# Side-chain replacements in a minibinder against a Heliantheae phytocyanin

The target is a phytocyanin domain-containing protein from Heliantheae.

Target sequence: MANKNLCIFILVATIVAQATWVRSEEFIVGDEKGWDLGIDYTCWLSGKEFHFNDALVFKFKPGKHNVAALPDQASLDSCALDKAIFSLRACGRNTIYLAEGENYLTSSIGDDCKKGLKLIVTAKGPRPEGSEN

Starting minibinder: MPALPPRFLGRYRRYLELADRFIEEGNLEAFERAFRRFQQYWEEETDDDEEQSFLAYLFFRIYRKYRAAKARQEAAEEAPQ

Backbone model:
Amino acid sequence: MANKNLCIFILVATIVAQATWVRSEEFIVGDEKGWDLGIDYTCWLSGKEFHFNDALVFKFKPGKHNVAALPDQASLDSCALDKAIFSLRACGRNTIYLAEGENYLTSSIGDDCKKGLKLIVTAKGPRPEGSEN
Amino acid sequence: MPALPPRFLGRYRRYLELADRFIEEGNLEAFERAFRRFQQYWEEETDDDEEQSFLAYLFFRIYRKYRAAKARQEAAEEAPQ
């Protein structure tokens, strides 16, 4: 019954190994417009194909915004920031690696979410080179 | 992602153990509470963008396990079949 430390070490090591083997595309959210209020990201999303472990880079003025992930559509619609999976530091640049499926992203700074700073990204599974099995 | 500092696993090991145990035991309310406390600690203690990105990635994986367990629990409560 003394294998708990080994199991957790293996879990984290597996996660790290997957990150180094599956890293593929990097996208700058909003390109030069960055992550800010009043930007319609529908056009930026158009024509892009997102996959598990692709990187999204959010650029903003330090202190003005951050990136927070919410668990579902209802939480994003209601801006239930207390349910956030994570909230990153508002340091001027945040990078996240997409989970497969829907990623519900917003800013937990001030009233950003209620003012509509939101992004939903649907990611497919790992790119073929990282998913061969 | 770059190699983790040795103290990274030691710093977050207790959370990972508790989170996994709560999910396996079906104590999902305790998981939710522990998850919030770990997020608060992490947000206060990390300044490094790469460390934050790795922690977010790790949180997604643990949260997906929790969501699967929660969905099974809810299905069992609503399955009259």
């Amino acid at each position: 019954m003394a294998n708990k430390n080994l199991c957790i070490f293996i879990l984290v090591a597996t996660i790290v190994a997957q990150a180094t083997w599956v890293r593929s595309e990097e996208f700058i959210v909003g390109d030069e417009k960055g992550w800010d209020l009043g930007i319609d990201y529908t056009c930026w999303l158009s024509g892009k194909e997102f996959h598990f472990n692709d990187a999204l880079v959010f650029k903003f003025k330090p202190g003005k915004h951050n990136v927070a992930a919410l668990p579902d559509q209802a939480s994003l619609d209601s801006c239930a920031l207390d349910k956030a999976i994570f909230s990153l530091r508002a340091c001027g640049r945040n990078t996240i690696y997409l989970a497969e499926g829907e990623n519900y992203l917003t800013s937990s700074i001030g009233d950003d979410c209620k003012k509509g700073l939101k992004l939903i990204v649907t990611a497919k599974g790992p790119r073929p080179e990282g998913s061969e099995n | 992602m770059p190699a983790l500092p040795p103290r990274f696993l030691g710093r977050y090991r207790r959370y990972l153990e508790l989170a996994d145990r709560f999910i396996e035991e079906g104590n999902l309310e305790a998981f939710e509470r522990a998850f919030r406390r770990f997020q608060q600690y992490w947000e206060e203690e990390t300044d490094d963008d790469e460390e934050q990105s790795f922690l977010a990635y790790l949180f997604f994986r643990i949260y997906r396990k929790y969501r699967a367990a929660k969905a099974r629990q809810e299905a069992a409560e609503e399955a009259p079949q």

All structures and effects described here come from computation, not experiment.

## R36E

The R36E candidate ranks lower than the starting design. Binder R36, in helix 2, has no stable contact with the target, yet reversing its charge leaves the complex without a reliable pose. The contacts do not explain this, and the starting sequence remains the working design.

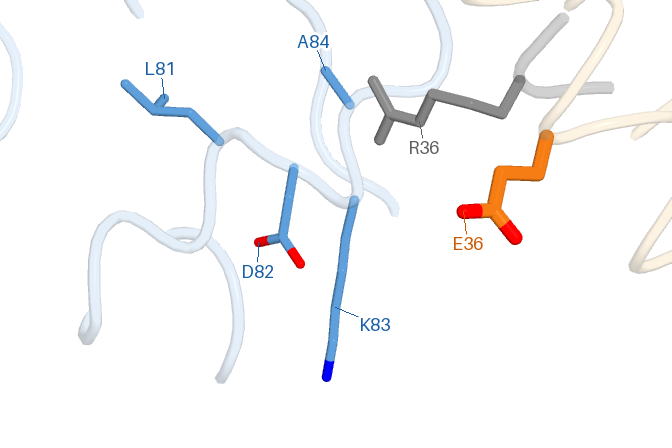
R36E near target L81, D82, K83 and A84, with the old side chain in gray, the new one in orange and target residues in blue. In every panel, a dashed line is a polar contact in that particular model; the discussion ignores those that don't recur across predictions.

## L58P

L58P is predicted to impair binding severely. Binder L58 lies within helix 3 and rests against target I15, whereas the proline candidate cannot be placed confidently. Proline lacks a backbone amide hydrogen, so it probably distorts the helix as well as removing a hydrophobic contact. L58 stays.

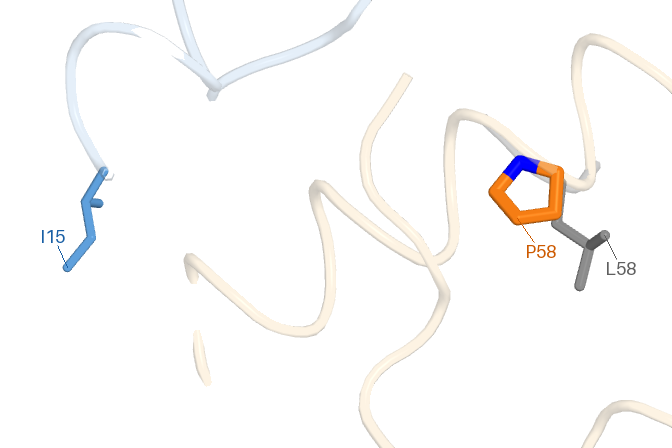
L58P beside target I15.

## A56I/Y57T

The A56I/Y57T candidate scores far below the working design and is discarded. In helix 3, binder A56 sits against target F86, and Y57 against target I15, F52 and Y97. No dependable pose survives the change. Isoleucine may crowd a site suited to alanine, threonine cannot span the surface that tyrosine covers, and both are β-branched residues less suited to a helix. Their effects cannot be separated.

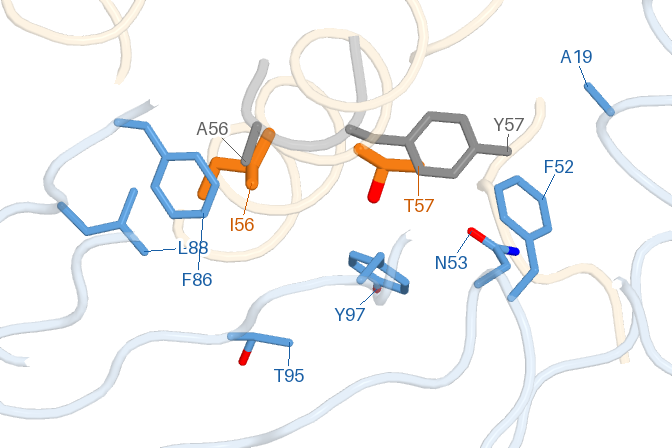
A56I/Y57T among target A19, F52, F86, L88 and Y97.

## F35T/F59Y

F35T/F59Y is strongly disfavored by the calculation. Binder F35 in helix 2 lies against target I85, while F59 in helix 3 only grazes target I85 and F86. The candidate has no well-defined pose. Losing the ring at 35 may weaken the packing around target I85, or the added hydroxyl at 59 may fit poorly. Neither replacement is kept.

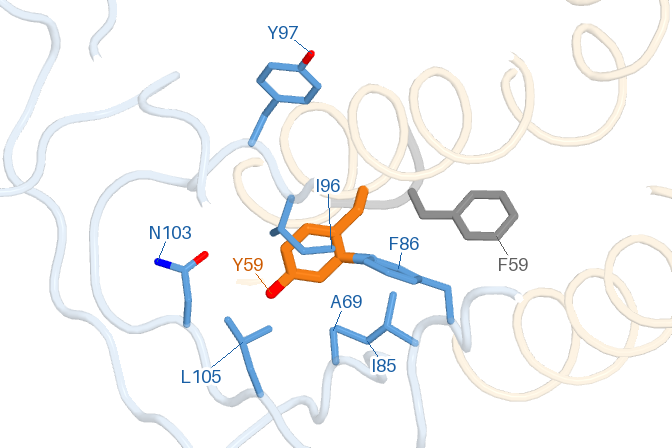
F59Y near target A69, I85, F86 and Y97.

## M1P/F60L

With M1P/F60L, the candidate ranks far higher and becomes the working design. At the binder's N-terminus, proline touches target A19 just as methionine does. In helix 3, F60 contacts target A69, I85, F86 and A99, whereas leucine keeps only I85 and A99.

A smaller, more flexible hydrophobic side chain may let the helix settle better against the target, even though it touches less of it. The replacements are made together, however, so the gain cannot be assigned to either.

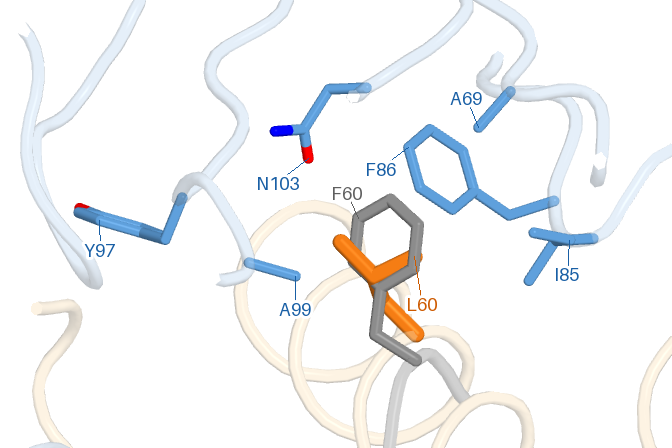
F60L among target A69, I85, F86 and A99.

## Y57L/Y63I

Y57L/Y63I scores below the new working design. Here binder Y57 hydrogen-bonds to the backbone of target I15 and A19 and packs against those residues and Y97. Leucine retains only the Y97 contact. Further along helix 3, Y63 covers target P71 and I85, but isoleucine reaches only I85.

Binder L4 also loses target V16, although E43 gains a backbone hydrogen bond to target R89. The aliphatic side chains probably lack the necessary reach, and leucine has no hydroxyl to offer. Both tyrosines are retained.

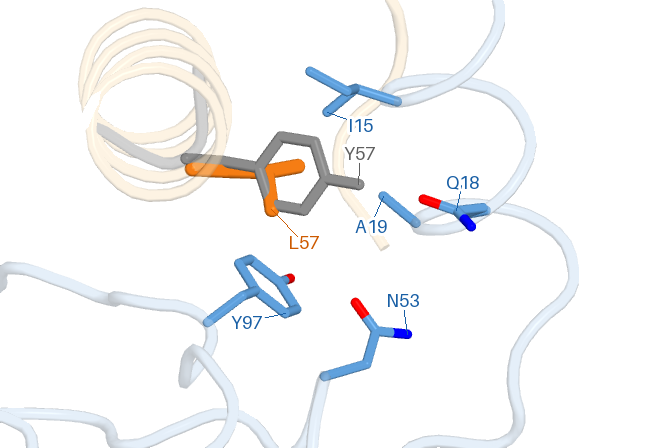
Y57L near target I15, A19 and Y97.

## Q39L/R64K

The Q39L/R64K pair is predicted to impair binding substantially and is dropped. Binder Q39 in helix 2 hydrogen-bonds to the backbone of target A84 and I85, which leucine exchanges for nonpolar contact with I85 and F86. In helix 3, lysine preserves the packing of R64 against target A99 and its bond to the E102 backbone, but loses the bond to the E100 backbone. Binder R21 also approaches the like-charged target K4.

Exposed backbone appears to need polar partners here. Leucine offers none, and lysine bridges neighboring carbonyls less readily than arginine.

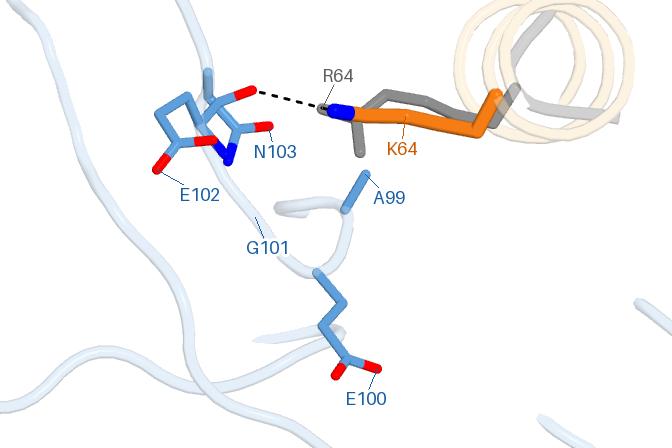
R64K beside target A99, E100 and E102.

## P2Y/R67Y

For P2Y/R67Y, the calculation disfavors the candidate. Binder P2, in the N-terminal loop, touches target Y97, while tyrosine lies against T20 and S24 instead. Binder P1 and L4 lose their contacts with target A19 and V16, respectively. In helix 3, Y67 packs against target P71 and hydrogen-bonds to D72, residues that R67 only brushes in this model.

The displaced N-terminus, or the loss of a positive charge near target D72, may outweigh the new contacts. The working design is unchanged.

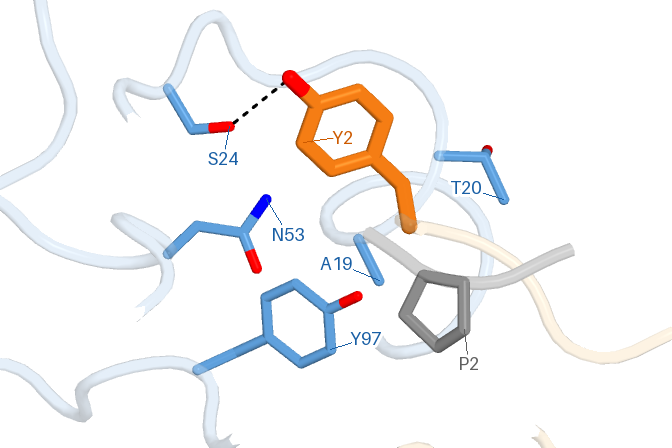
P2Y near target A19, T20, S24 and Y97.

## L4R/Y63E

L4R/Y63E ranks lower than the working design and is set aside. Binder L4 packs against target V16, but arginine finds no lasting partner, and binder P5 takes over that contact. E63 keeps target I85 but loses P71, while binder F35 comes away from I85. Both replacements put charge where a side chain meets nonpolar surface, a plausible reason for the decline.

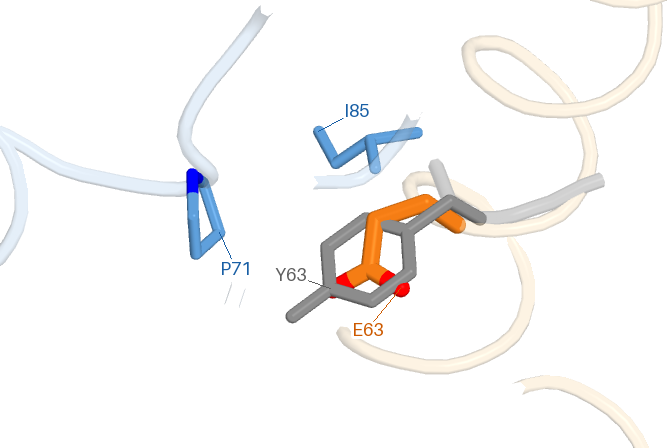
Y63E beside target P71 and I85.

## F31Y

The F31Y candidate scores below the working design. Neither side chain at this helix 2 position holds a contact with the target, so the interface offers no direct explanation. The hydroxyl might disturb the binder's own packing. F31 is kept.

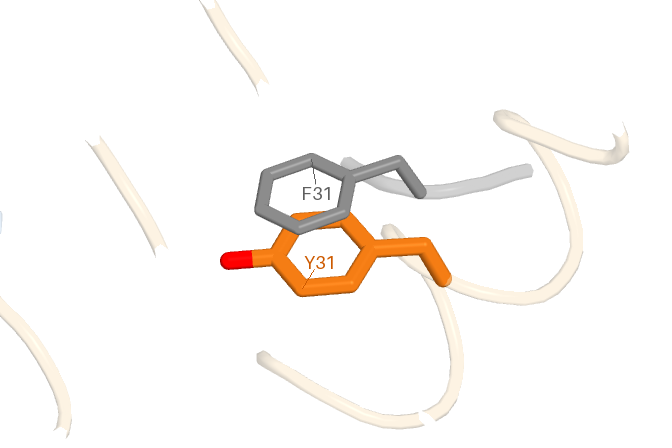
F31Y, with no target residue close enough to be drawn.

## F59H

F59H is predicted to improve binding and enters the working design. Binder F59 packs against target F86, whereas histidine lies against I85. Elsewhere, binder L9 gains contact with target V16, and E43 touches target S87 and hydrogen-bonds to its backbone. Binder P1 loses target A19, and Y57 loses target Y97.

This replacement is made alone, so the gain belongs to it. A smaller ring may sit more comfortably beside the target strand. That would also fit the earlier result with the larger tyrosine, although F35T confounds that comparison.

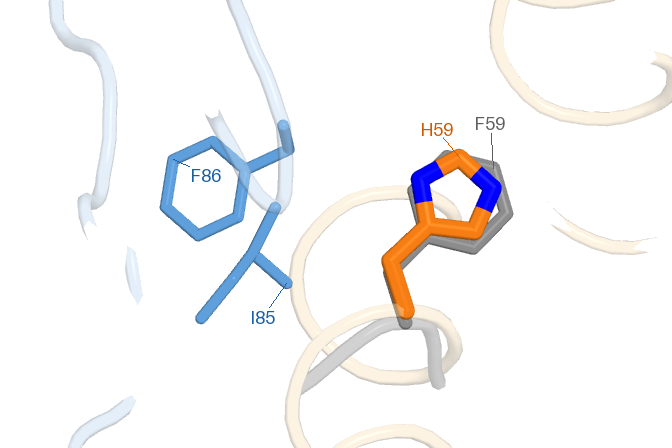
F59H beside target I85 and F86.

## D49G/Y63R

The D49G/Y63R candidate ranks far lower. Binder D49, at the start of helix 3, makes only marginal contact with target C91, and Y63 covers target P71 and I85. After the replacements, the binder has no reliable placement. Glycine may loosen the start of the helix, and arginine may be a poor match for the nonpolar patch under the tyrosine. Neither is carried forward.

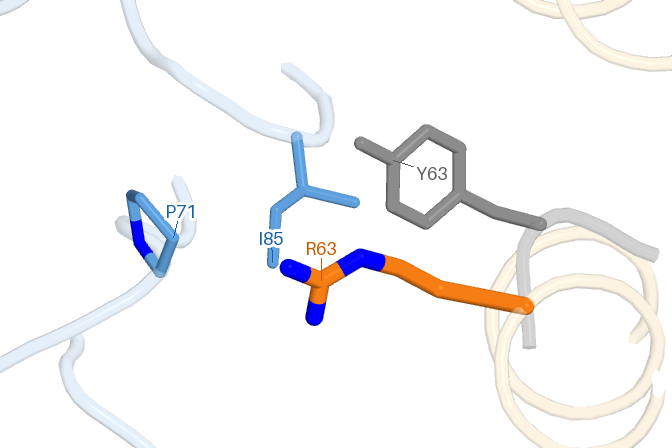
Y63R near target P71 and I85.

## W42Q/T46V

W42Q/T46V is favored by the calculation, and both replacements join the working design. Binder W42 in helix 2 packs against target F86 and L88 in the starting design, but by this stage has no persistent contact. Glutamine hydrogen-bonds to the backbone of target S87, while binder E43 gives up its contacts with that residue. Binder H59 gains target F86. In the following loop, V46 only skims target R89, as threonine does.

An amide suits the edge of a strand, making Q42 a plausible source of the gain, but it is not examined without V46.

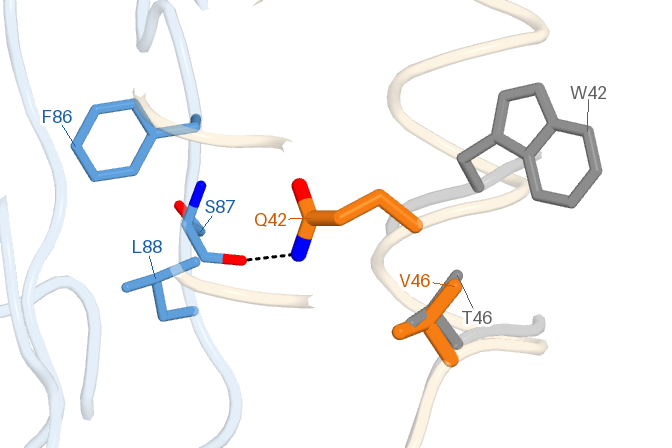
W42Q/T46V near target F86, S87 and L88.

## D48S

D48S scores below the working design and is not adopted. Binder D48, in the loop before helix 3, has no steady target partner, and serine makes only glancing contact with target R89. Binder P1 and F8 gain contacts with target A19 and V12, respectively, but R64 loses target A99. Removing a negative charge near target R89 may weaken a longer-range attraction, though the contacts do not establish this.

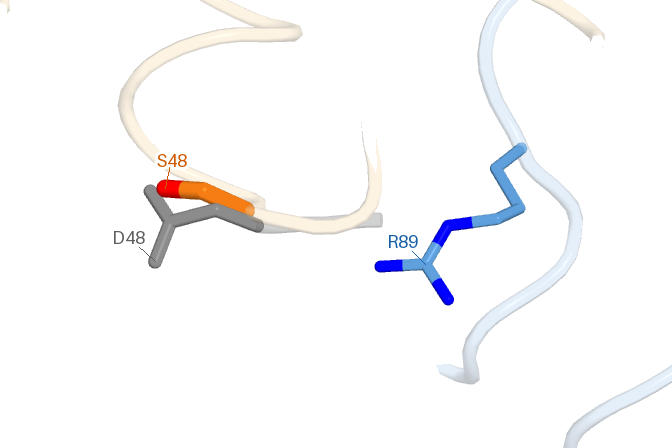
D48S near target R89.

## L4H

With L4H, the candidate ranks about level with the working design. Binder L4 now lies against target A19 and Y97, and histidine keeps only Y97. This loop position seems to tolerate a moderately polar ring that maintains some packing. With no clear gain, leucine stays.

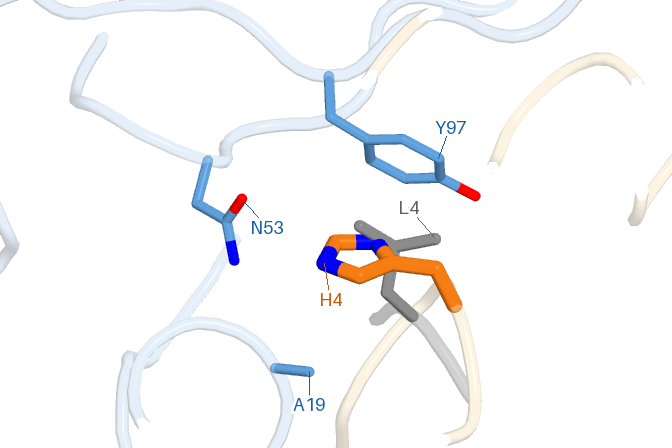
L4H near target A19, N53 and Y97.

## F35K/Q52E

F35K/Q52E is predicted to impair binding. Binder F35 is now only lightly in contact with target I85, and lysine adds hydrogen bonding to the backbone of target A84 and I85. In helix 3, E52 preserves the packing of Q52 against target L88 and R89, adding a salt bridge to R89 and a hydrogen bond to its backbone. Binder L4, L16 and H59 also gain contacts with target V16, V12 and I85, respectively.

However, binder Q42 loses its bond to target S87, S53 loses packing against target T95, and A56 loses target L88. These losses, or the cost of partly burying new charges, may outweigh the additions. The pair is not kept.

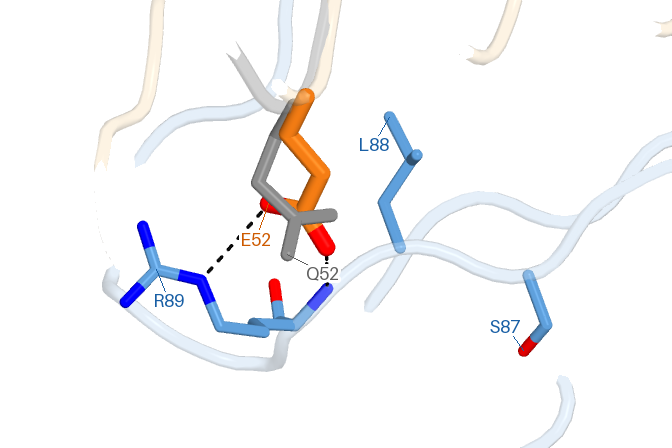
Q52E beside target S87, L88 and R89.

## Final design and interface preferences

The best design carries M1P/W42Q/T46V/F59H/F60L. It ranks far higher than the starting design, and its interface is predicted with confidence.

Final sequence: PPALPPRFLGRYRRYLELADRFIEEGNLEAFERAFRRFQQYQEEEVDDDEEQSFLAYLHLRIYRKYRAAKARQEAAEEAPQ

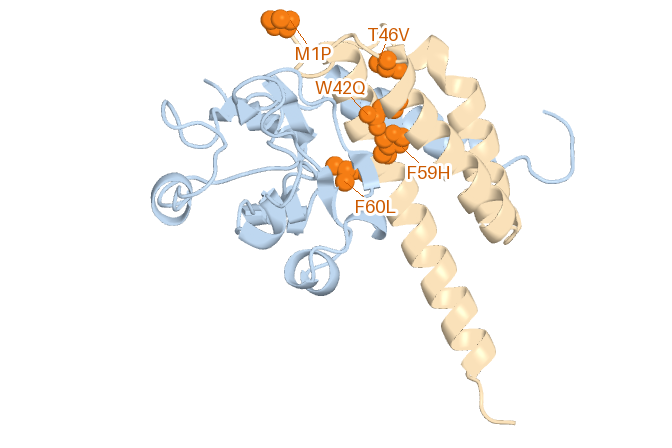
The final complex, with the target in pale blue, the binder in pale orange and side chains that differ from the start as orange spheres.

The predictions favor an intact helix 3 carrying most of the interface. Against target I85, F86 and L88, they favor compact side chains: binder A56, H59 and L60. Tyrosine is preferred at 57, which reaches the backbone of target I15 and A19, and at 63, which covers target P71 and I85. Binder L4, L9 and Q52 add packing against target A19/Y97, V16 and L88/R89, respectively.

Around this packing, the models favor side chains that can hydrogen-bond to exposed target backbone. Binder Q39 meets target A84 and I85, Q42 meets S87, S53 meets T95, R61 meets L98, and R64 meets E100 and E102. Binder R67 adds a salt bridge to target D72.

The predictions disfavor proline at 58, aliphatic or charged residues at 63, and loss of the hydrogen-bonding groups at 39, 57 and 64, although much of this evidence comes from paired replacements. They also favor keeping F31, R36 and D48, despite their lack of steady target contacts, and they do not reliably reward new polar contacts that come at the expense of existing ones.